Designing a minibinder against YhcF

An arginine on a loop marked one end of the binding site on YhcF, a GntR-family transcriptional regulator from Bacillota. A lysine lay nearby on a strand, and beyond it a helical surface mixed small nonpolar side chains with polar ones. All structures and binding changes described here were computed, and none was measured at the bench.

Target sequence: MKLILNDNEPIFIQIAKAIEDEILSQGIKEEEQIPSTTELSKLYKINPATVLKGINILVDNNILYKKRGIGMFVNKGAKETIIISRKENFKKIYIRELIQEAKKLSINKEDLIEMITNYKG

Starting binder, 70 residues: SEEEIEDLKYDLYEYFQIILEYIEEGDYTEDDREETREFVEAKKAKAESYGEEFAEFVEMFEYLLRLLDA

This is the structural model for those sequences.
Amino acid sequence: MKLILNDNEPIFIQIAKAIEDEILSQGIKEEEQIPSTTELSKLYKINPATVLKGINILVDNNILYKKRGIGMFVNKGAKETIIISRKENFKKIYIRELIQEAKKLSINKEDLIEMITNYKG
Amino acid sequence: SEEEIEDLKYDLYEYFQIILEYIEEGDYTEDDREETREFVEAKKAKAESYGEEFAEFVEMFEYLLRLLDA
């Protein structure tokens, strides 16, 4: 797992997203164990309380589950759950911001669609 | 449910051990100390909400808070 922190979001959110990204890319498969809180804390030099906050979001959202005395595992169906959640957030955050900025710049719907259609990502 | 209560107890013991180890290593900033305090206080409050069955966990987290204040 590769984690490069930035100042745009709370660190615990970035940790949760990094774990989700590993699940989406299949770097950690469903039913596989993730690194422990202590391992993540030491590897990335992050306060373990912050790591726990990020992991607990994923447990609360049924992305991860715990096996007592063993560790934390990727839940069955986690990849699909993450995709659904990310699509919903995409609409709420990125589409809304796109439309609001387009209005400020007087970019109409047809021009916006053309920009999207011609964009090479 | 009874299994959910036992899972919570295990979680609280685990949080205690992880945070205790972090405090004992002693290599953290003032910002880290305050963030750790907030986490421990939240877990203490959660344990308090479950009543006397969780009193030992409240005591464990109070001990962590005393260490952070030392």

The binder met this site with its first two helices. All mutations were in the binder, and each design was built on and compared with the best so far, the incumbent.

The first design was Glu21Gln/Phe39Met. Glu21 had formed a salt bridge with target Lys42, and Phe39, on helix 2, had rested against target Ala49, Leu52 and Lys53. The result was a large predicted loss. Gln21 gave up the salt bridge, while Met39 reached Ala49 and Thr50 but left Leu52 and Lys53. Either the missing charge or the missing ring could have been responsible.

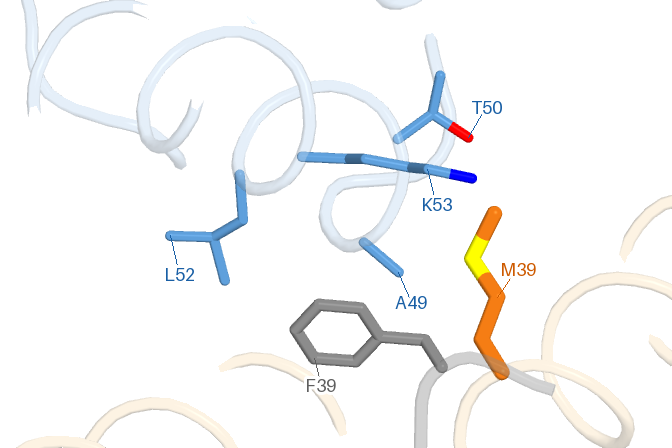
Phe39Met beside target Ala49, Thr50, Leu52 and Lys53, with the old side chain gray, the new one orange and target residues blue. In every panel, a dashed line is a polar contact in that particular model; some don't hold up in repeat predictions, and the text doesn't count them.

Next came Tyr10Phe/Asp11Glu/Ile19Pro/Lys43Phe. On the target, Tyr10 had lain against Arg68 and Gly69, Asp11 had paired with Lys66, Ile19 had touched Ala49 and Lys43 had grazed Asn56. This design was far less likely to bind, by the model, and could not be placed reliably. Proline, which breaks backbone hydrogen bonding, may have disrupted helix 1.

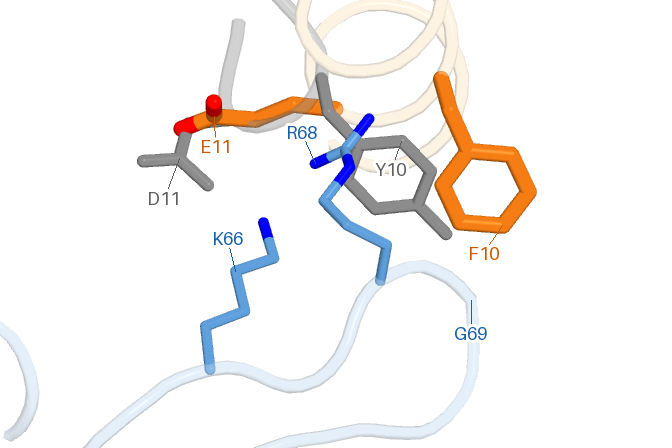
Tyr10Phe and Asp11Glu near target Lys66, Arg68 and Gly69.

Tyr10Phe/Asp11Leu altered the tyrosine that hydrogen-bonded to the target's Gly69 backbone and the aspartate paired with its Lys66. It was expected to reduce affinity sharply. Phe10 still met Arg68 and Leu11 still met Lys66, but the hydrogen bond and salt bridge were gone. Nonpolar contact was apparently a poor substitute on this basic patch.

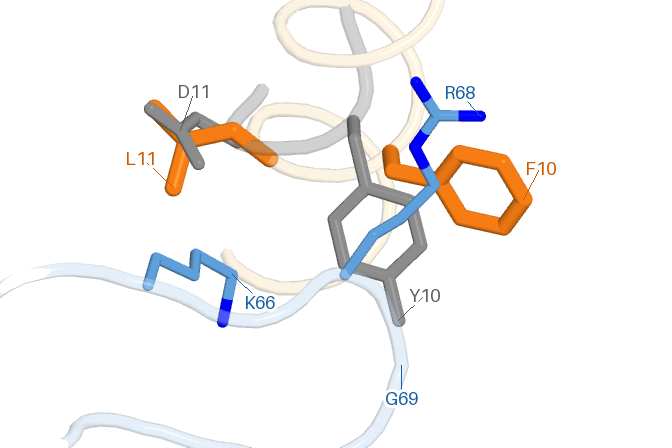
Tyr10Phe and Asp11Leu with target Lys66, Arg68 and Gly69.

In Glu3Asp/Glu14Ile/Thr36Ala/Phe39Arg, the original residues had engaged the target's Arg68, Lys66, Asn47 and Ala49/Leu52/Lys53 patch, respectively. The predicted loss was large, with no dependable binding arrangement. Removing an acid from Lys66 and putting a positive charge near Lys53 were both plausible causes.

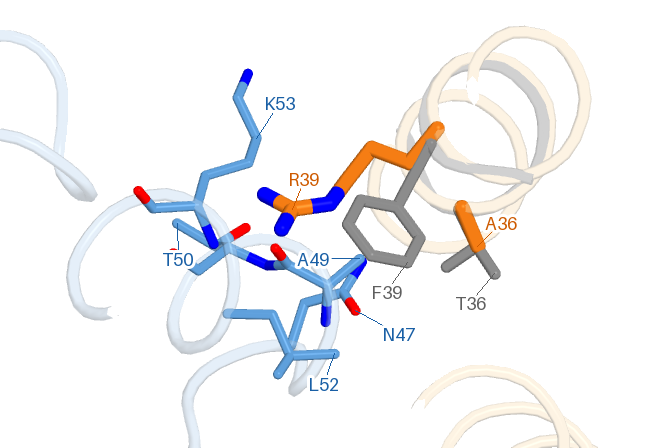
Phe39Arg and Thr36Ala laid onto the earlier pose, near target Asn47, Ala49, Leu52 and Lys53.

Tyr22Phe/Glu25Ser/Asp32Tyr/Phe39Tyr followed. Tyr22 had leaned on target Asn47 and Pro48, Glu25 had skimmed Lys42, Asp32 had made a backbone hydrogen bond with Asn47, and Phe39 had covered its usual patch. The combination was expected to hurt. Tyr39 preserved the ring's contacts, but Phe22 met only Pro48, Ser25 lost touch and Tyr32 lay against Asn47 without the hydrogen bond. Weaker polar recognition of Asn47 may have contributed.

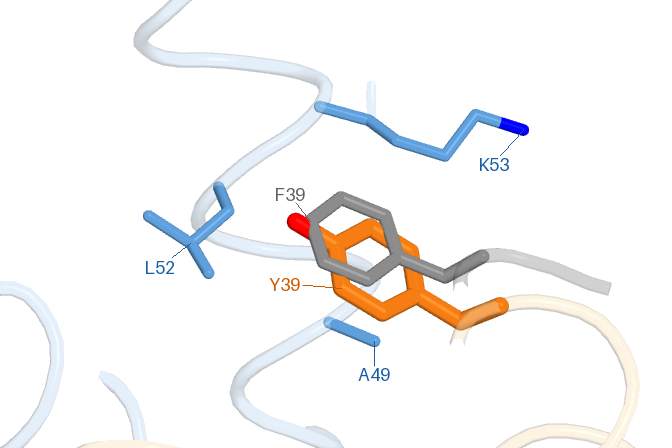
Phe39Tyr against target Ala49, Leu52 and Lys53.

Glu3Arg/Glu6Ser/Ile18Gln/Glu25Asp concerned helix 1, where Glu3 and Glu6 had approached target Arg68, Ile18 had sat against Thr37 and Pro48, and Glu25 had been near Lys42. Binding became much less likely, by the model, which found no convincing complex. Charge repulsion at Arg68 or a polar amide in a nonpolar contact could explain this.

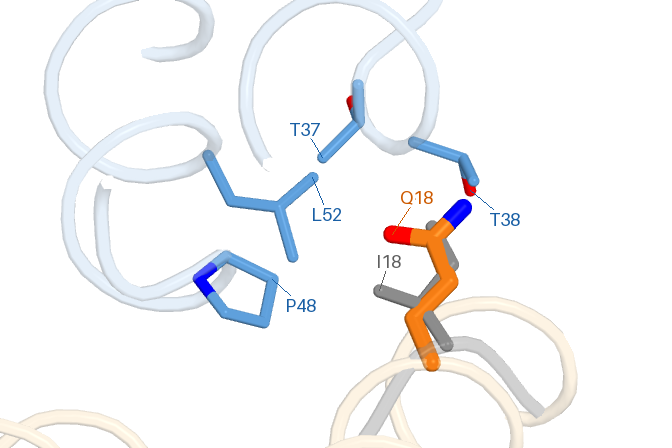
Ile18Gln near target Thr37, Thr38, Pro48 and Leu52.

Ile18Trp/Asp32Thr/Glu35Ser/Lys43Tyr replaced the same isoleucine, along with residues that had hydrogen-bonded to target Asn47 and Thr50 and one that had brushed Asn56. A steep drop in affinity was predicted, and the binder's position was uncertain. Tryptophan may have been too bulky, and serine too short to reach Thr50.

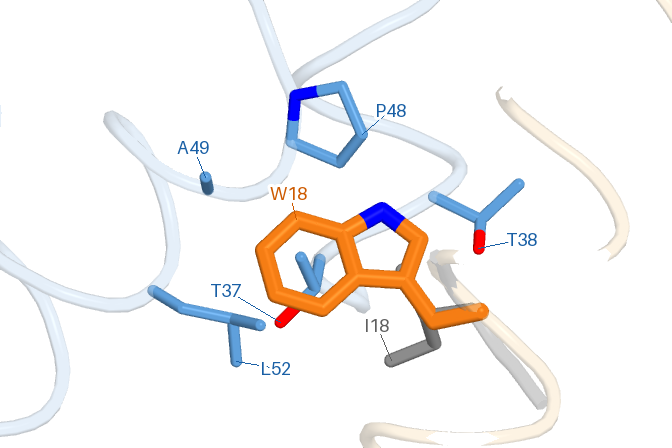
Ile18Trp laid onto the earlier pose, among target Thr37, Pro48, Ala49 and Leu52.

In Lys43Glu/Tyr63His, Lys43 had only fleeting contact with target Asn56, and Tyr63, on helix 3, had no persistent partner. This was a predicted gain and became the incumbent. Glu43 stayed marginal and His63 stayed off the interface, so contacts did not explain it. A more negative binder might have suited this basic site.

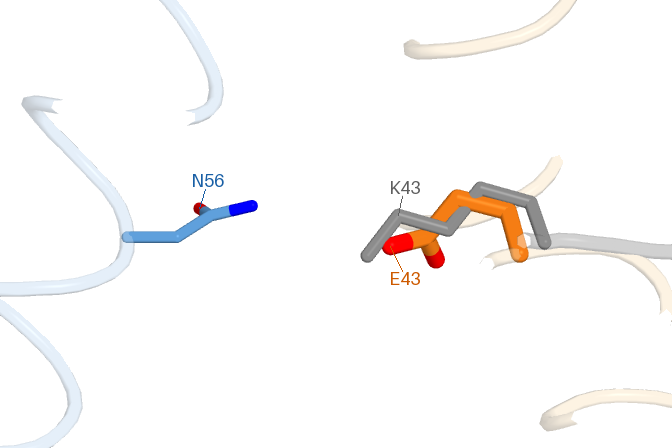
Lys43Glu beside target Asn56.

Tyr10Leu/Glu35Pro changed residues that had met target Arg68 and Gly69, and Thr50, respectively. It was expected to hurt badly. Leu10 kept only Arg68, Pro35 lost the Thr50 hydrogen bond, and binder Asp32 lost its bond to Asn47. Proline probably disturbed helix 2, and new salt bridges from helix 1 did not compensate.

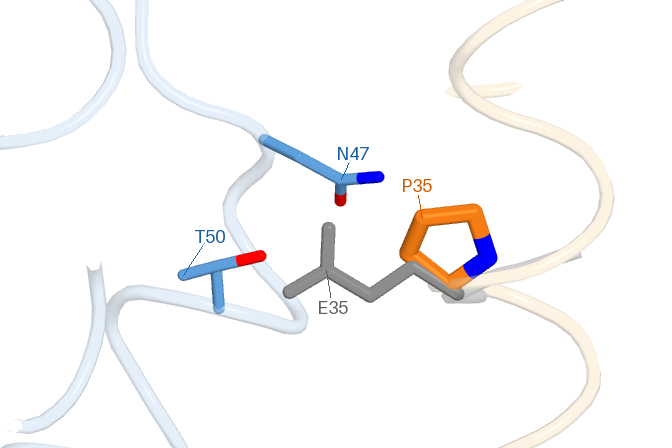
Glu35Pro near target Asn47 and Thr50.

Glu6Tyr/Glu43Asp involved two peripheral acids, lightly touching target Arg68 and Asn56. The design was much less likely to bind, by the model. Neither replacement held a target contact, and binder Glu3 and Tyr15 lost hydrogen bonds to target Arg68 and Lys66. Aspartate may have been too short, though these local changes hardly accounted for the size of the effect.

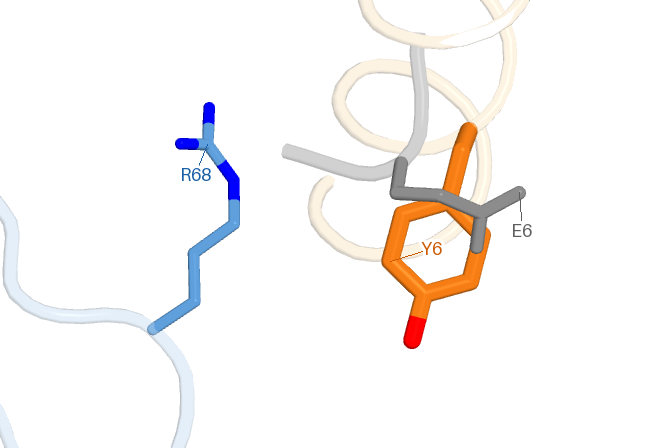
Glu6Tyr near target Arg68.

Then came Ile5Thr/Glu6Leu/Tyr10Ser/Tyr15Lys. Ile5 had no regular partner, Glu6 had grazed target Arg68, Tyr10 had covered Arg68 and Gly69, and Tyr15 had touched Leu52 while hydrogen-bonding to Asn56 and Lys66. The set was expected to enhance affinity and became the incumbent. Leu6 and Ser10 both lay against Arg68, and Lys15 retained Leu52 and Asn56, as suits a long aliphatic chain with a polar tip. Elsewhere, binder Glu14 paired with target Lys66, Thr36 met Ala49 and Glu43 hydrogen-bonded to Asn56. Shedding two bulky rings may have let the helices settle better, but no single mutation could be credited.

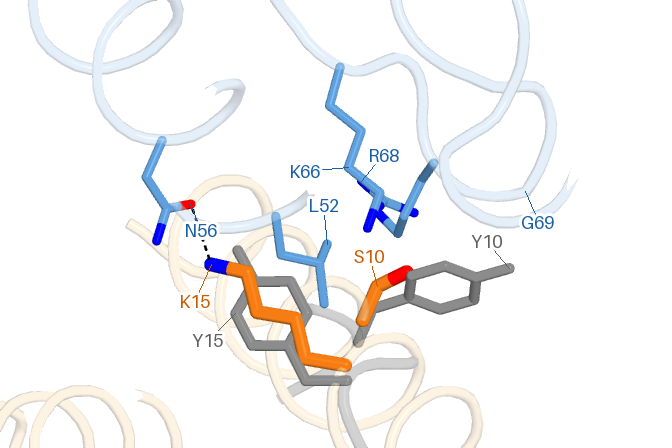
Tyr15Lys and Tyr10Ser with target Leu52, Asn56, Lys66, Arg68 and Gly69.

Glu14Asp/Gln17Lys shortened the acid paired with target Lys66 and replaced a glutamine outside the interface. Predicted binding was essentially unchanged, so the incumbent stood. Asp14 kept the salt bridge and Lys17 found no partner, suggesting that either acid served at position 14.

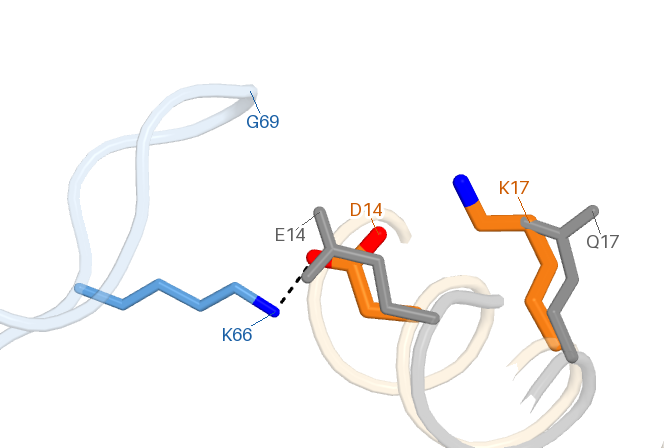
Glu14Asp and Gln17Lys near target Lys66 and Gly69.

Asp11Pro/Glu14Ala/Glu35Asp/Phe39Met altered the acids bridging target Lys66, the glutamate bonded to Thr50 and the ring over Ala49, Leu52 and Lys53. It brought a large predicted loss. The binder shifted, its Lys15 meeting target Val59 and Asp60 while the Arg68 salt bridges disappeared. Asp35 missed Thr50 and Met39 kept only Leu52. Losing several anchors and putting proline in helix 1 probably dislodged it.

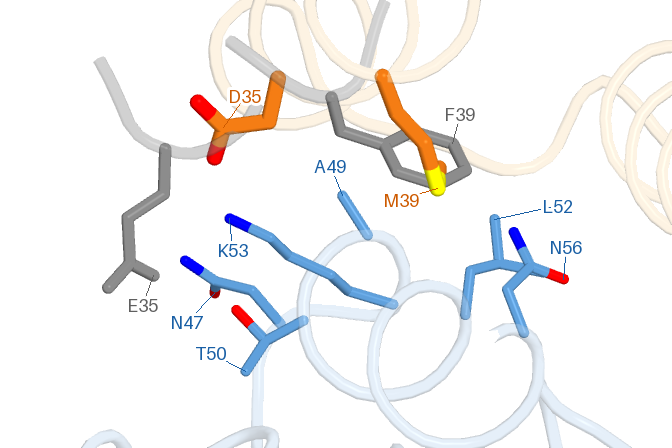
Phe39Met and Glu35Asp near target Asn47, Ala49, Thr50, Leu52 and Lys53.

Glu14Asp/Arg37Leu combined the Lys66 partner with a helix 2 arginine that had no lasting target contact. Expected affinity stayed about level, and the incumbent remained. Asp14 again held its salt bridge and Leu37 stayed clear of the target, consistent with charge mattering more than length at position 14.

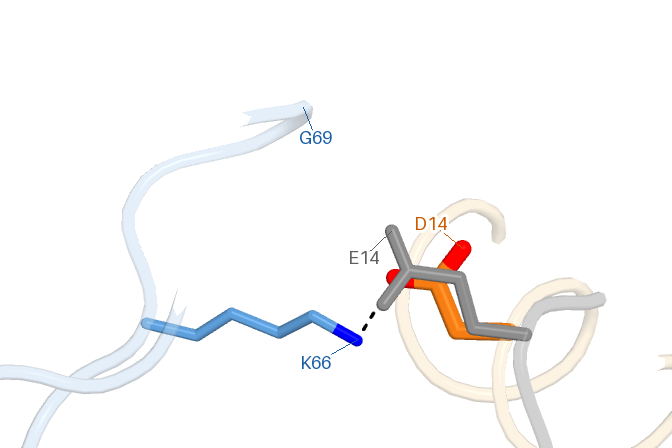
Glu14Asp beside target Lys66 and Gly69.

In Leu6Phe/Asp7Val/Glu14Asp/Glu43Asp, Leu6 had lain against target Arg68, Asp7 had salt-bridged to it, Glu14 had paired with Lys66 and Glu43 had bonded to Asn56. This was expected to reduce affinity greatly. Phe6 and Asp14 kept their partners, but Val7 could make no salt bridge and Asp43 fell short of Asn56. Those lost polar contacts were the likeliest causes.

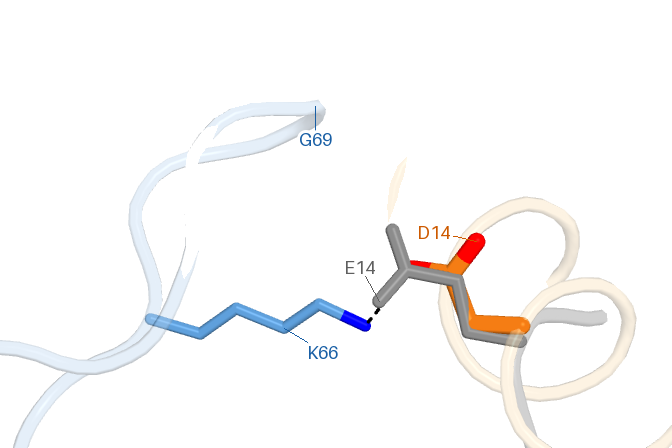
Glu14Asp with target Lys66 and Gly69.

Tyr13Lys/Phe57Glu exchanged aromatics on helices 1 and 3, neither in sustained contact with the target. The design was about as likely to bind, by the model, and was not carried forward. Both replacements also stayed off the interface, which probably explained the tolerance.

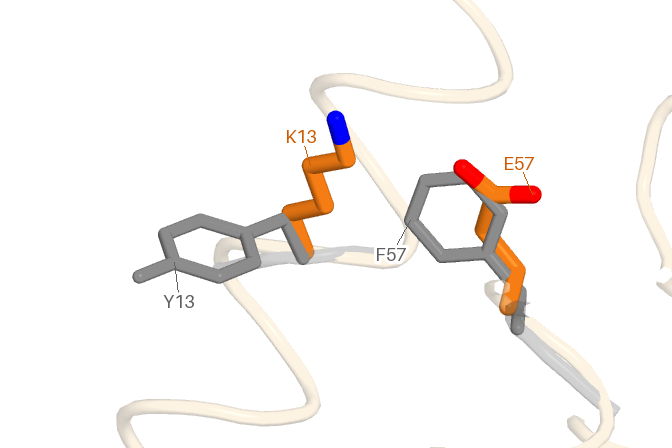
Tyr13Lys and Phe57Glu, with no target residue close enough to be drawn.

Ser10Lys/Ile18Met changed the serine beside target Arg68 and the isoleucine nestled against Thr37, Pro48 and Leu52. The predicted loss was large. Lys10 brought a like charge close to Arg68, Met18 lost Leu52, and binder Leu6, Lys15 and Ile19 also shed contacts. Repulsion and a looser nonpolar fit may both have contributed.

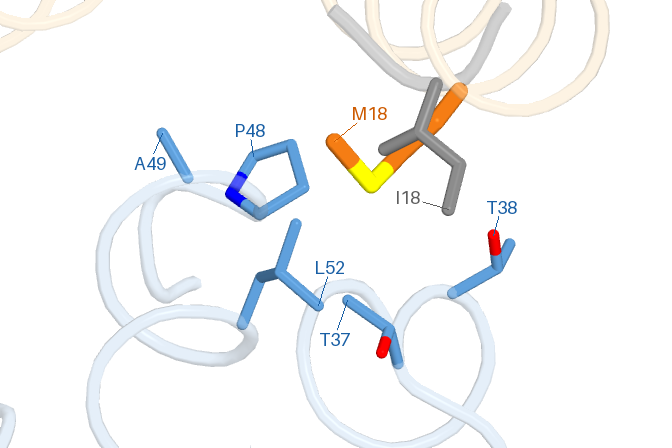
Ile18Met among target Thr37, Pro48, Ala49 and Leu52.

Glu3Arg/Glu14Leu/Phe39His/Lys46Ser replaced acids paired with target Arg68 and Lys66, the phenyl ring over Leu52, and a lysine on the fringe of Asn56. It was expected to hurt severely, and no trustworthy placement emerged. Poorer charge matching and a smaller, more polar ring were possible reasons.

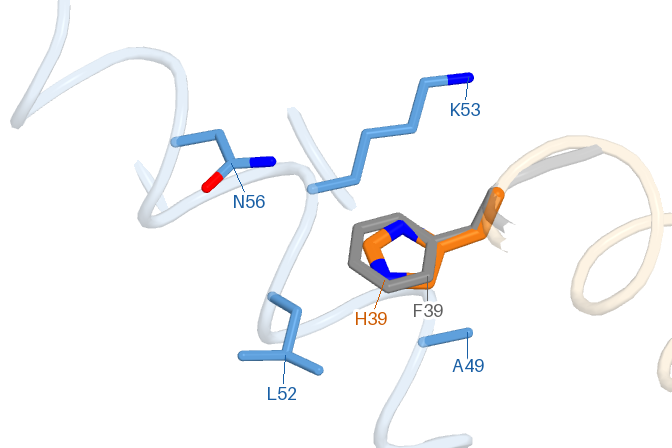
Phe39His laid onto the earlier pose, near target Ala49, Leu52, Lys53 and Asn56.

The best design overall carried Ile5Thr/Glu6Leu/Tyr10Ser/Tyr15Lys/Lys43Glu/Tyr63His. By the model, it was far more likely to bind than the start, with a confidently predicted interface.

Final binder: SEEETLDLKSDLYEKFQIILEYIEEGDYTEDDREETREFVEAEKAKAESYGEEFAEFVEMFEHLLRLLDA

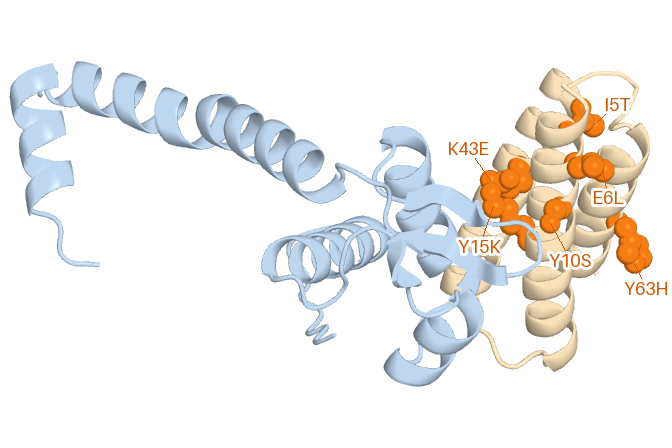
The final complex, with the target pale blue, the binder pale orange and side chains that differ from the start as orange spheres.

Because mutations always came in groups, the preferences at single positions remained inferences. The predictions favored acids facing the target's basic residues: binder Glu3 and Asp7 for Arg68, and Asp11 plus either acid at position 14 for Lys66, with Leu6 and a small Ser10 alongside Arg68. On the target's helical surface they favored nonpolar binder side chains, with Ile18 against Thr37, Pro48 and Leu52, Ile19 on Ala49, and the Phe39 ring over Ala49, Leu52 and Lys53. Around these, they favored binder Tyr22, Asp32 and Thr36 at target Asn47, Glu35 at Thr50, and the long Lys15 and Glu43 at Asn56. They disfavored designs with positive charge near Arg68, proline in the contacting helices, shortened side chains at binder positions 35 and 43, or replacements for Ile18 and Phe39.